A lysine on one strand of the target, a reverse transcriptase-like protein from a Candidatus Lokiarchaeota archaeon, faced a cluster of acidic side chains in the starting antibody Fv. Every structure and every gain, loss or neutral effect described here was estimated by computation, not measured.

Target sequence: MVEPLKIYIDGASRGNPGPASCAYLIQKDGKIIKKEARFLGKKTNNEAEYHGIIMALTRAKKYTNDIVYLHSDSQLAIRQLKGEYKVRAANLRMLFNRVKNLLENFENYKLFHLNRDDEFIKICDKMCNDTLDSQGF

Starting design: VH: EVKLLESGGGLVQPGGSQKLSCAASGFTVRDSDMSWVRQAPGKGLEWIGEILNKRGKANYTPSLKDKFIISRDNAKNTLYLQMSKVRSEDTALYYCARETVYGLGYWGQGTTLTVSS VL: DIVMTQAAFSNPVTLGTSASISCRSSKSLSYLFGFSYLYWYLQKPGQSPQLLIYQTSNRASGVPDRFSSSGSGTDFTLRISRVEAEDVGVYYCAQFSRLRYTFGGGTKLEIK

Structure prediction before any mutation:
């Protein structure tokens, strides 16, 4: 029985576009095994979210080639990745294509939209805000 | 507008094979996770399995894994359910469904498979 | 191997009053003890199922606010305030874990 690697994402921007950050955490067997945040410079909220997904999936390759559950509170990003919304903006399409390519590294994956009240999403949100605060924004 | 239309049901003898179709419009099957769900007469819903978006990998309820094959034809925008060695307990209304951010959000009207002698 | 259990019938209710429908899982669906999500579907007479609730307590798009859901661990409840005639049907809970959905047996809502 193979347990999934669970990934939680948040992206933030202060001013849309504005100073932006992304964060992720990776959970396995009920424990957080990795978390990371990064300042992105000037980005939109949607760009920040996609950058967080890219950063997380790139790291996740070090832990598994098998099952990944990706969670985000961005309804737009998840719906785009599930084929429900078109990706119209050229910048988002480039990021979208990078995510789709990274997902091919895993045997199985599922994408979930979570409420912002989720415990792990809130951790990522705090990490994003702390990163922006540390940059003076 | 999203629409799903199942077909290919009907009467089948025990031990036979059958292939059900689900024609989709209003979205691209290749870009979606698609499921088959069945409902025996007077019974509840039973999830059979799914086929993942661009990857095309299928996942099944373990007890049904060897009975069903889910496939698709992206050029025809059509999902398929192949079944083999059908038995009377396979008599059911078969739905296809599209997974959305909310779960199985779009369902067809279903096609009925009847297995009898 | 998670089994979702529902009573086949609800207690009959009068139009305009509240109804409750219970769903129990054979194993805890606690978020921290492995991944799973709880959903509620309604199948009206002669119709295909429609999604009502995702992730335990969130209403799907277009679902009236008189539908609510709560629960944790093994016990989950769908509540319908001010039941209307259009709410008649069979209510299914479902969970997702280990790359598959599992439905409960369904509970038929009865109106006096």
């Amino acid at each position: 029985m193979v347990e999934p690697l669970k990934i939680y994402i948040d992206g933030a921007s202060r001013g849309n576009p504005g100073p932006a950050s992304c964060a992720y955490l990776i959970q396995k067997d009920g424990k957080i095994i990795k978390k990371e945040a990064r300042f992105l410079g000037k980005k939109t909220n949607n760009e920040a979210e996609y950058h967080g997904i890219i950063m997380a999936l790139t790291r996740a390759k070090k832990y598994t080639n098998d099952i990944v559950y990706l969670h985000s509170d961005s309804q737009l990003a998840i719906r785009q990745l599930k084929g429900e919304y078109k990706v119209r903006a050229a910048n988002l399409r480039m990021l979208f294509n990078r995510v789709k390519n990274l997902l091919e590294n895993f045997e199985n994956y599922k994408l979930f939209h979570l409420n912002r009240d989720d415990e792990f999403i809130k951790i990522c949100d705090k990490m994003c805000n702390d990163t922006l605060d540390s940059q003076g924004f | 507008e999203v629409k799903l239309l199942e077909s290919g049901g009907g009467l089948v003898q025990p031990g036979g094979s059958q292939k059900l179709s689900c024609a989709a419009s209003g979205f691209t099957v290749r870009d979606s996770d698609m499921s088959w769900v069945r409902q025996a007469p007077g019974k509840g819903l039973e999830w059979i399995g799914e086929i993942l978006n661009k990857r095309g990998k299928a996942n099944y309820t373990p007890s049904l894994k060897d009975k069903f094959i889910i496939s698709r034809d992206n050029a025809k925008n059509t999902l398929y359910l192949q079944m083999s060695k059908v038995r009377s307990e396979d008599t059911a209304l078969y739905y296809c469904a599209r997974e959305t951010v909310y779960g199985l959000g779009y369902w067809g009207q279903g096609t009925t498979l009847t297995v009898s002698s | 191997d998670i089994v979702m259990t529902q009573a086949a019938f609800s207690n009959p209710v009068t139009l305009g009053t509240s109804a409750s429908i219970s769903c129990r899982s054979s194993k805890s669906l606690s978020y921290l003890f492995g991944f799973s999500y709880l959903y509620w579907y309604l199948q009206k007479p002669g119709q295909s199922p429609q999604l009502l609730i995702y992730q335990t307590s969130n209403r799907a798009s277009g679902v009236p606010d008189r539908f609510s859901s709560s629960g944790s661990g093994t016990d989950f409840t769908l509540r319908i305030s001010r039941v209307e005639a259009e709410d008649v049907g069979v209510y299914y809970c479902a969970q997702f874990s280990r790359l598959r959905y599992t439905f409960g047996g369904g509970t038929k809502l009865e109106i006096k």

That lysine was Lys110, which formed salt bridges with H:Asp33, H:Glu50 and H:Glu99. The prefixes H: and L: denote the antibody's heavy and light chains, and unprefixed residues belong to the target. Numbering is sequential along each chain. Each round was compared with the parent, the best design up to that point.

Round 1 tested L:Tyr31→Arg in CDR-L1, where the tyrosine only grazed Lys6. Predicted affinity decreased, and the parent was kept. The variant could not be placed reliably on the target, and so slight an original contact does not explain the loss.

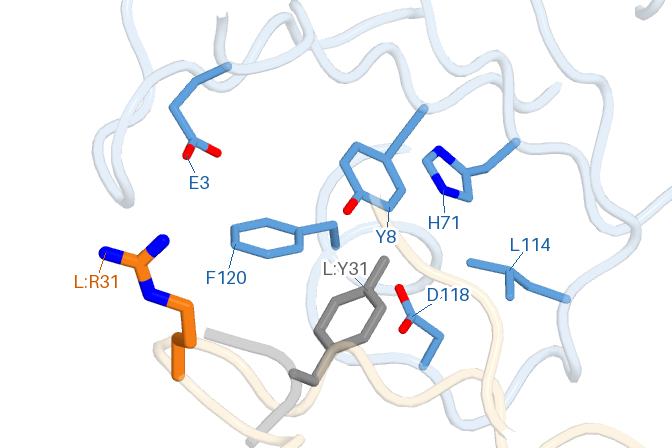
L:Tyr31→Arg overlaid on the parent's pose near His71, Asp118 and Phe120, with the old side chain gray, the new one orange and target residues blue. Dashes in these pictures mark polar contacts in a single prediction; the text counts only contacts that most of the models share.

In round 2, H:Glu99→Ile replaced a CDR-H3 glutamate that formed salt bridges with Lys82 and Lys110. The substitution was predicted to be severely damaging and was dropped. No dependable binding mode emerged, probably because a hydrocarbon side chain cannot balance the charge of these lysines.

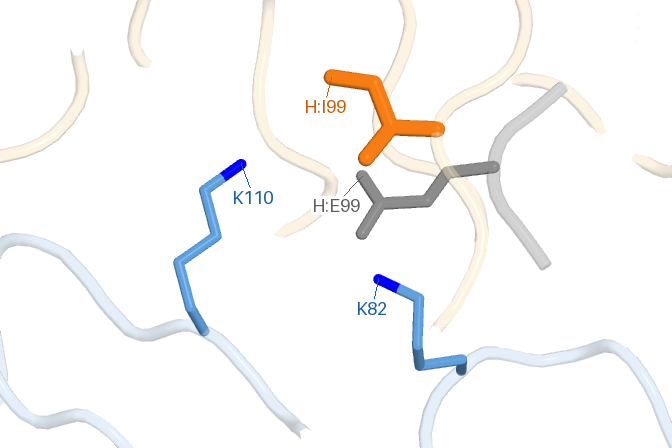
H:Glu99→Ile with Lys82 and Lys110.

Round 3 introduced L:Gly34→Tyr at a CDR-L1 position without persistent target contact. It was predicted to be harmless, but was not adopted. The new ring lay against Lys6 and Phe120, suggesting that this edge of the site had room for bulk without rewarding it.

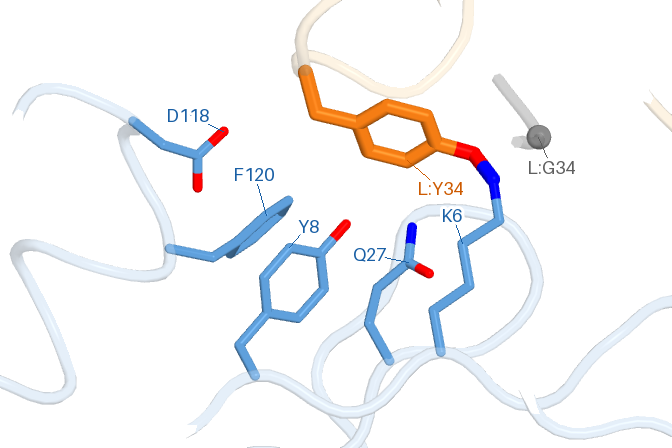
L:Gly34→Tyr near Lys6 and Phe120, with the parent overlaid on the variant's pose.

L:Leu32→Ser, in round 4, shortened a CDR-L1 side chain that rested on Phe120. Predicted affinity was essentially unchanged, and the parent stood. Serine made no lasting contact and H:Lys54 left Lys100, but L:Tyr31 engaged Lys6 and hydrogen-bonded to His71, perhaps compensating.

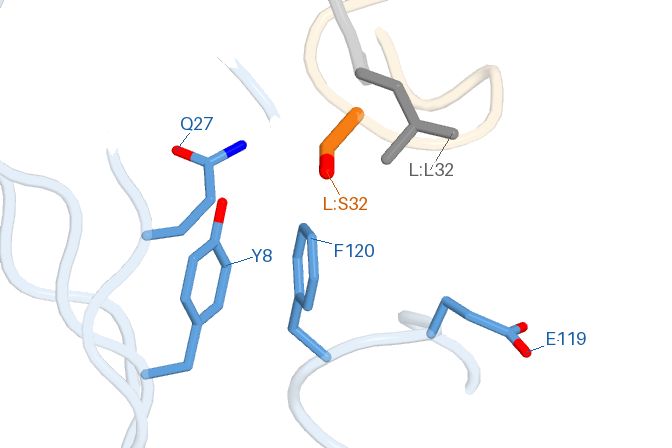
L:Leu32→Ser near Glu119 and Phe120.

Round 5 examined H:Val101→Ile in CDR-H3. The valine lay against Arg79 and His113, with its backbone hydrogen-bonded to Glu84. The substitution was predicted to be advantageous, and the variant became the parent. Isoleucine preserved those interactions and also reached Gln75 and Ile78 on a target helix. Its extra carbon probably filled the space beside that helix more completely.

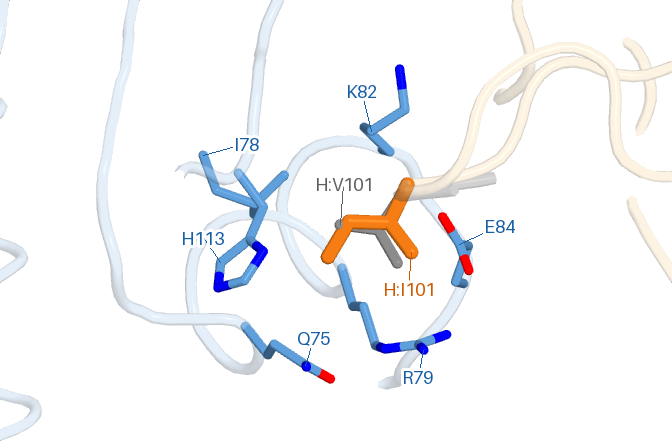
H:Val101→Ile among Gln75, Ile78, Arg79, Glu84 and His113.

In round 6, L:Phe33→Asn removed a CDR-L1 ring that leaned on Glu119. This was predicted to be tolerated, without displacing the parent. Asparagine hydrogen-bonded to Asp118 and touched Phe120, apparently an even exchange.

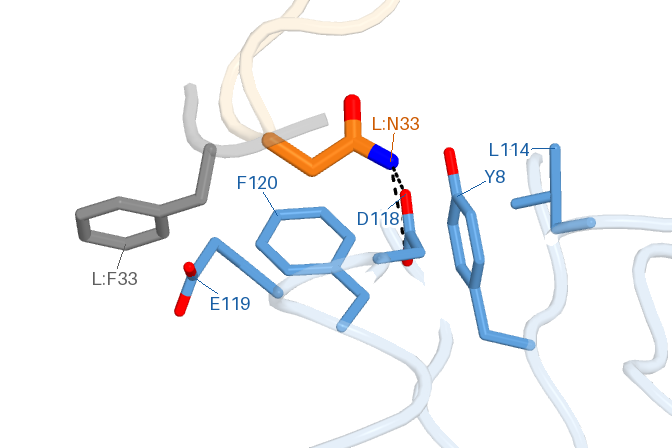
L:Phe33→Asn beside Asp118, Glu119 and Phe120.

Round 7 applied L:Tyr31→Arg to the current parent, in which the tyrosine brushed Lys6 and Gln27. Predicted affinity held steady, and the substitution was not retained. Arginine settled against Phe120. The contacts do not account for the difference from round 1, although arginine offered no gain in either background.

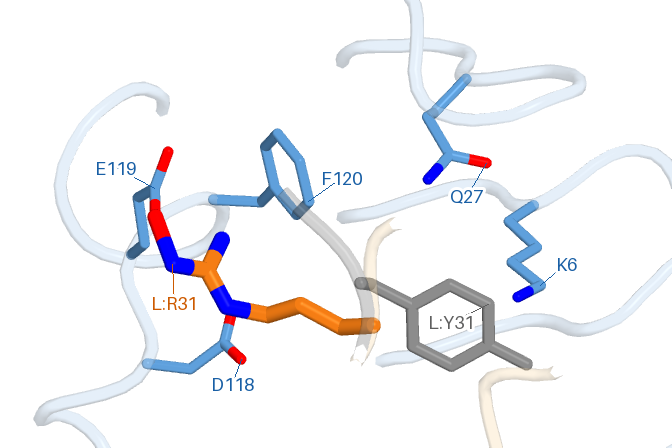
L:Tyr31→Arg near Lys6, Gln27 and Phe120.

Round 8 made H:Ile101→Glu, at the residue nestled among Gln75, Ile78, Arg79 and His113. Predicted affinity decreased sharply, so isoleucine stayed. The variant had no trustworthy pose. Despite the neighboring Arg79, a carboxylate was probably costly to bury beside Ile78 and may have been repelled by Glu84.

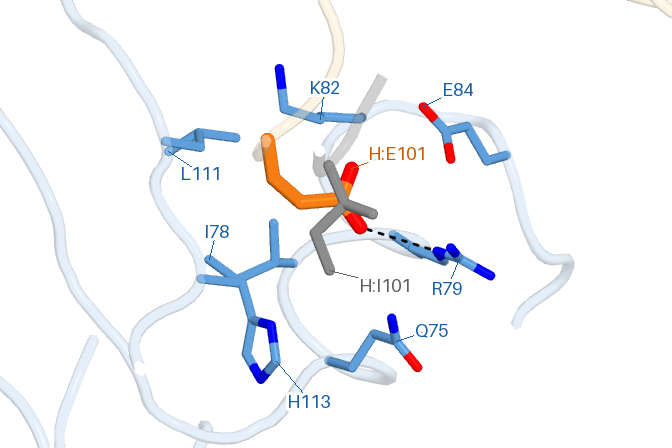
H:Ile101→Glu with Ile78, Arg79, Glu84 and His113.

In round 9, L:Phe33→Lys again replaced the ring lying on Glu119. The substitution was predicted to be harmless and was left behind. Lysine only skimmed Glu119 and formed no salt bridge, so placing an opposite charge nearby was apparently not enough.

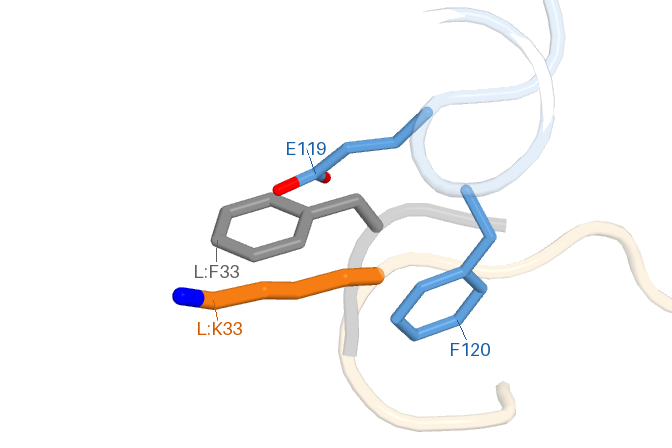
L:Phe33→Lys beside Glu119 and Phe120.

Round 10 tested H:Asp33→Phe in CDR-H1, where the aspartate was paired with Lys110. Predicted affinity increased, and this variant became the parent. The ring lay against Tyr109 and Lys110. Elsewhere, the H:Thr100 backbone gained a hydrogen bond to Lys82, while H:Arg55 lost one to the Glu107 backbone. With H:Glu50 and H:Glu99 still available to balance Lys110, the aspartate was probably less useful than a ring covering the strand and the lysine's hydrocarbon stem.

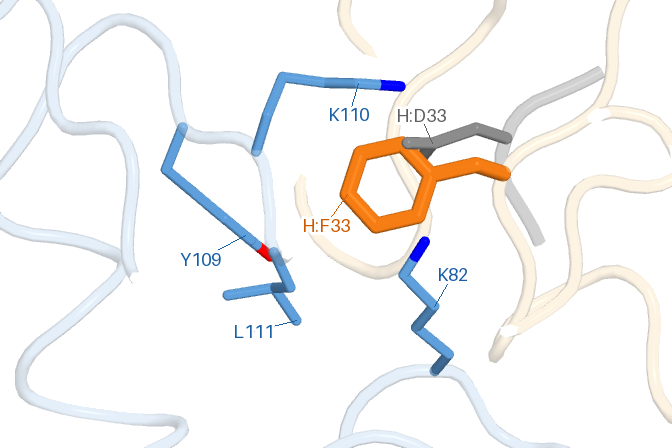
H:Asp33→Phe with Lys82, Tyr109, Lys110 and Leu111.

Round 11 revisited L:Phe33→Asn, with the phenylalanine now resting on Phe120. It was again predicted to be tolerated, and the parent remained. Asparagine hydrogen-bonded to Asp118 and kept contact with Phe120. L:Tyr31 reached Lys6 and L:Asn58 hydrogen-bonded to Asn115, but H:Arg55 lost a salt bridge with Glu107. The similar results for aromatic, polar and basic residues suggested that this position contributed little specificity.

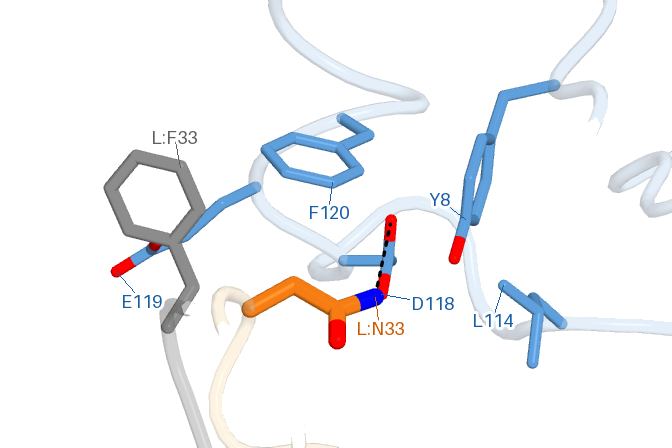
L:Phe33→Asn near Asp118 and Phe120.

In round 12, H:Asn53→Pro replaced a CDR-H2 asparagine that hydrogen-bonded to Tyr109 and the Leu81 backbone. The substitution was predicted to be strongly advantageous and was carried forward. Proline itself had only glancing contact with Glu104 and Tyr109, but its neighbors gained interactions: H:Leu52 met Tyr109, H:Lys54 hydrogen-bonded to Asn101, and H:Arg55 regained its bond to the Glu107 backbone. Salt bridges from H:Arg55 to Glu107 and from L:Arg98 to Glu3 were lost. Proline restricts backbone rotation, so it may have held the loop in a shape that suited the target.

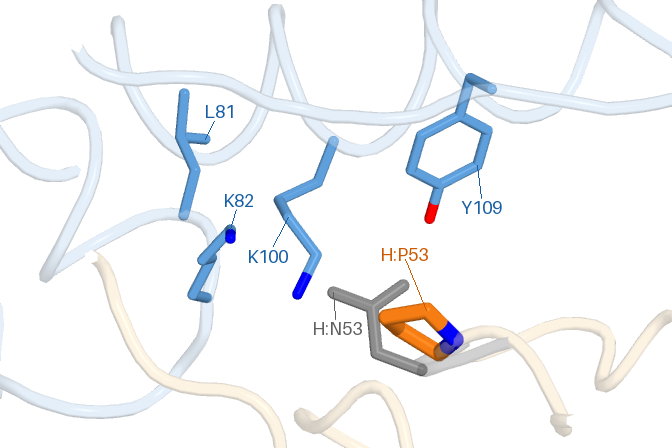
H:Asn53→Pro with Leu81, Lys82, Lys100 and Tyr109.

Round 13 introduced H:Asp31→Ile in CDR-H1, where the aspartate lightly touched Leu81, Lys82, Gly83 and Lys100. This was predicted to be harmful and was discarded. Isoleucine contacted Gly83, and CDR-H2 rearranged. H:Lys54 traded Asn101 for Glu107 and the Phe106 backbone, H:Arg55 lost its bond to that backbone, and H:Leu52 left Tyr109. The acid may have complemented the nearby lysines even without a salt bridge.

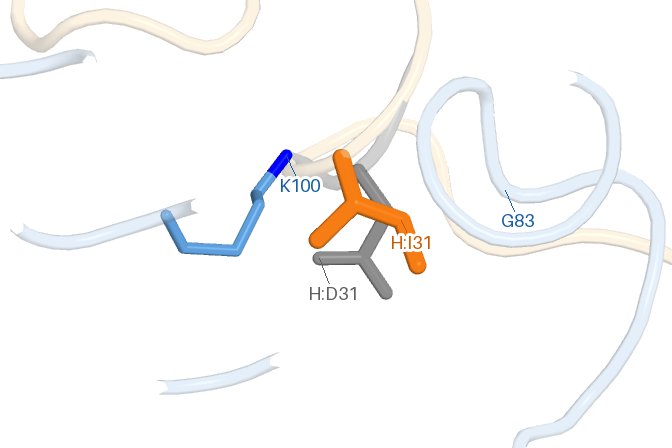
H:Asp31→Ile near Gly83 and Lys100.

Round 14 tested H:Ile101→Ser at the position contacting Gln75, Ile78, Arg79 and His113. Predicted affinity decreased, and the parent was retained. Serine kept the backbone bond to Glu84, but of the other partners it reached only Ile78. A new contact between L:Gln55 and Leu114 apparently did not compensate. Together with valine and glutamate, this pointed to a need for nonpolar bulk.

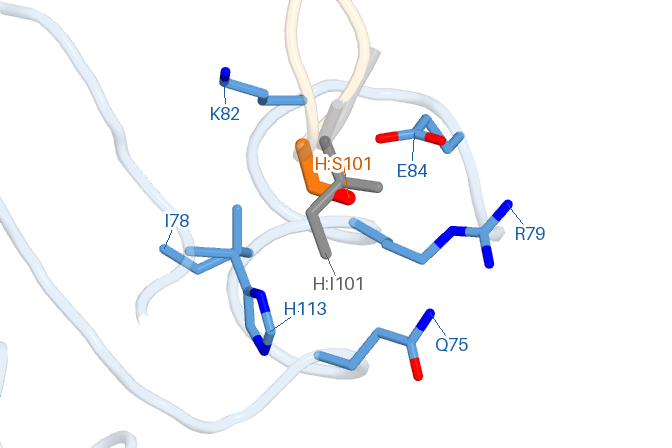
H:Ile101→Ser among Gln75, Ile78, Arg79, Glu84 and His113.

In round 15, H:Arg55→Lys altered a CDR-H2 residue that formed a salt bridge with Glu104 and hydrogen bonds to the backbone of Phe106 and Glu107. The substitution was predicted to be tolerated, but was not adopted. Lysine bonded to the backbone of Glu104 and Phe106, suggesting that either long, basic side chain could serve the carbonyls there.

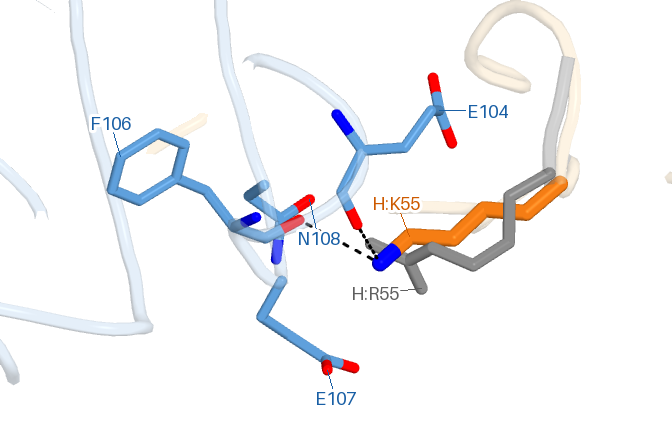
H:Arg55→Lys with Glu104, Phe106 and Glu107.

The best design was therefore the variant from round 12, combining H:Val101→Ile, H:Asp33→Phe and H:Asn53→Pro. Its predicted affinity was far higher than that of the starting design, and its interface was modelled with confidence.

Final design: VH: EVKLLESGGGLVQPGGSQKLSCAASGFTVRDSFMSWVRQAPGKGLEWIGEILPKRGKANYTPSLKDKFIISRDNAKNTLYLQMSKVRSEDTALYYCARETIYGLGYWGQGTTLTVSS VL: DIVMTQAAFSNPVTLGTSASISCRSSKSLSYLFGFSYLYWYLQKPGQSPQLLIYQTSNRASGVPDRFSSSGSGTDFTLRISRVEAEDVGVYYCAQFSRLRYTFGGGTKLEIK

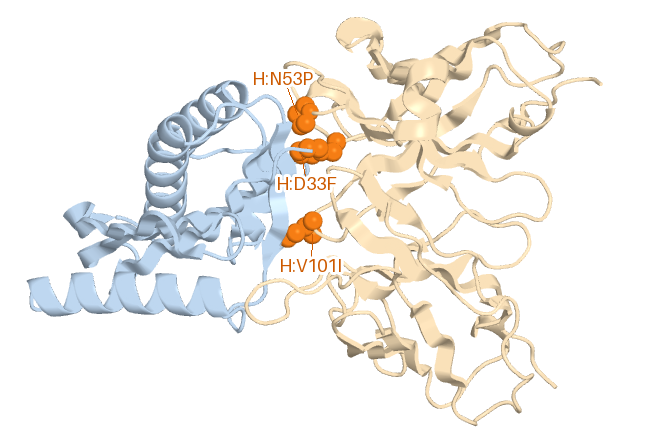
The whole final complex, with the target pale blue, the binder pale orange and the side chains that differ from the start as orange spheres.

Overall, the predictions favored an acid at H:99 between Lys82 and Lys110, an aromatic ring at H:33 over Tyr109 and Lys110, and a branched nonpolar residue at H:101, with isoleucine the best of those tried. In CDR-H2 they favored proline at H:53 and accepted arginine or lysine at H:55. H:Glu50 on Lys110, and L:Tyr37 and L:Phe96 against Tyr69 and Phe112, also supported the modelled interface but were never varied. Positions L:31 to L:34 were mostly permissive and yielded no gain. The substitutions to avoid, by these predictions, were hydrophobic replacements of H:Glu99 or H:Asp31, a small polar or acidic residue at H:101 and, less consistently, arginine at L:31.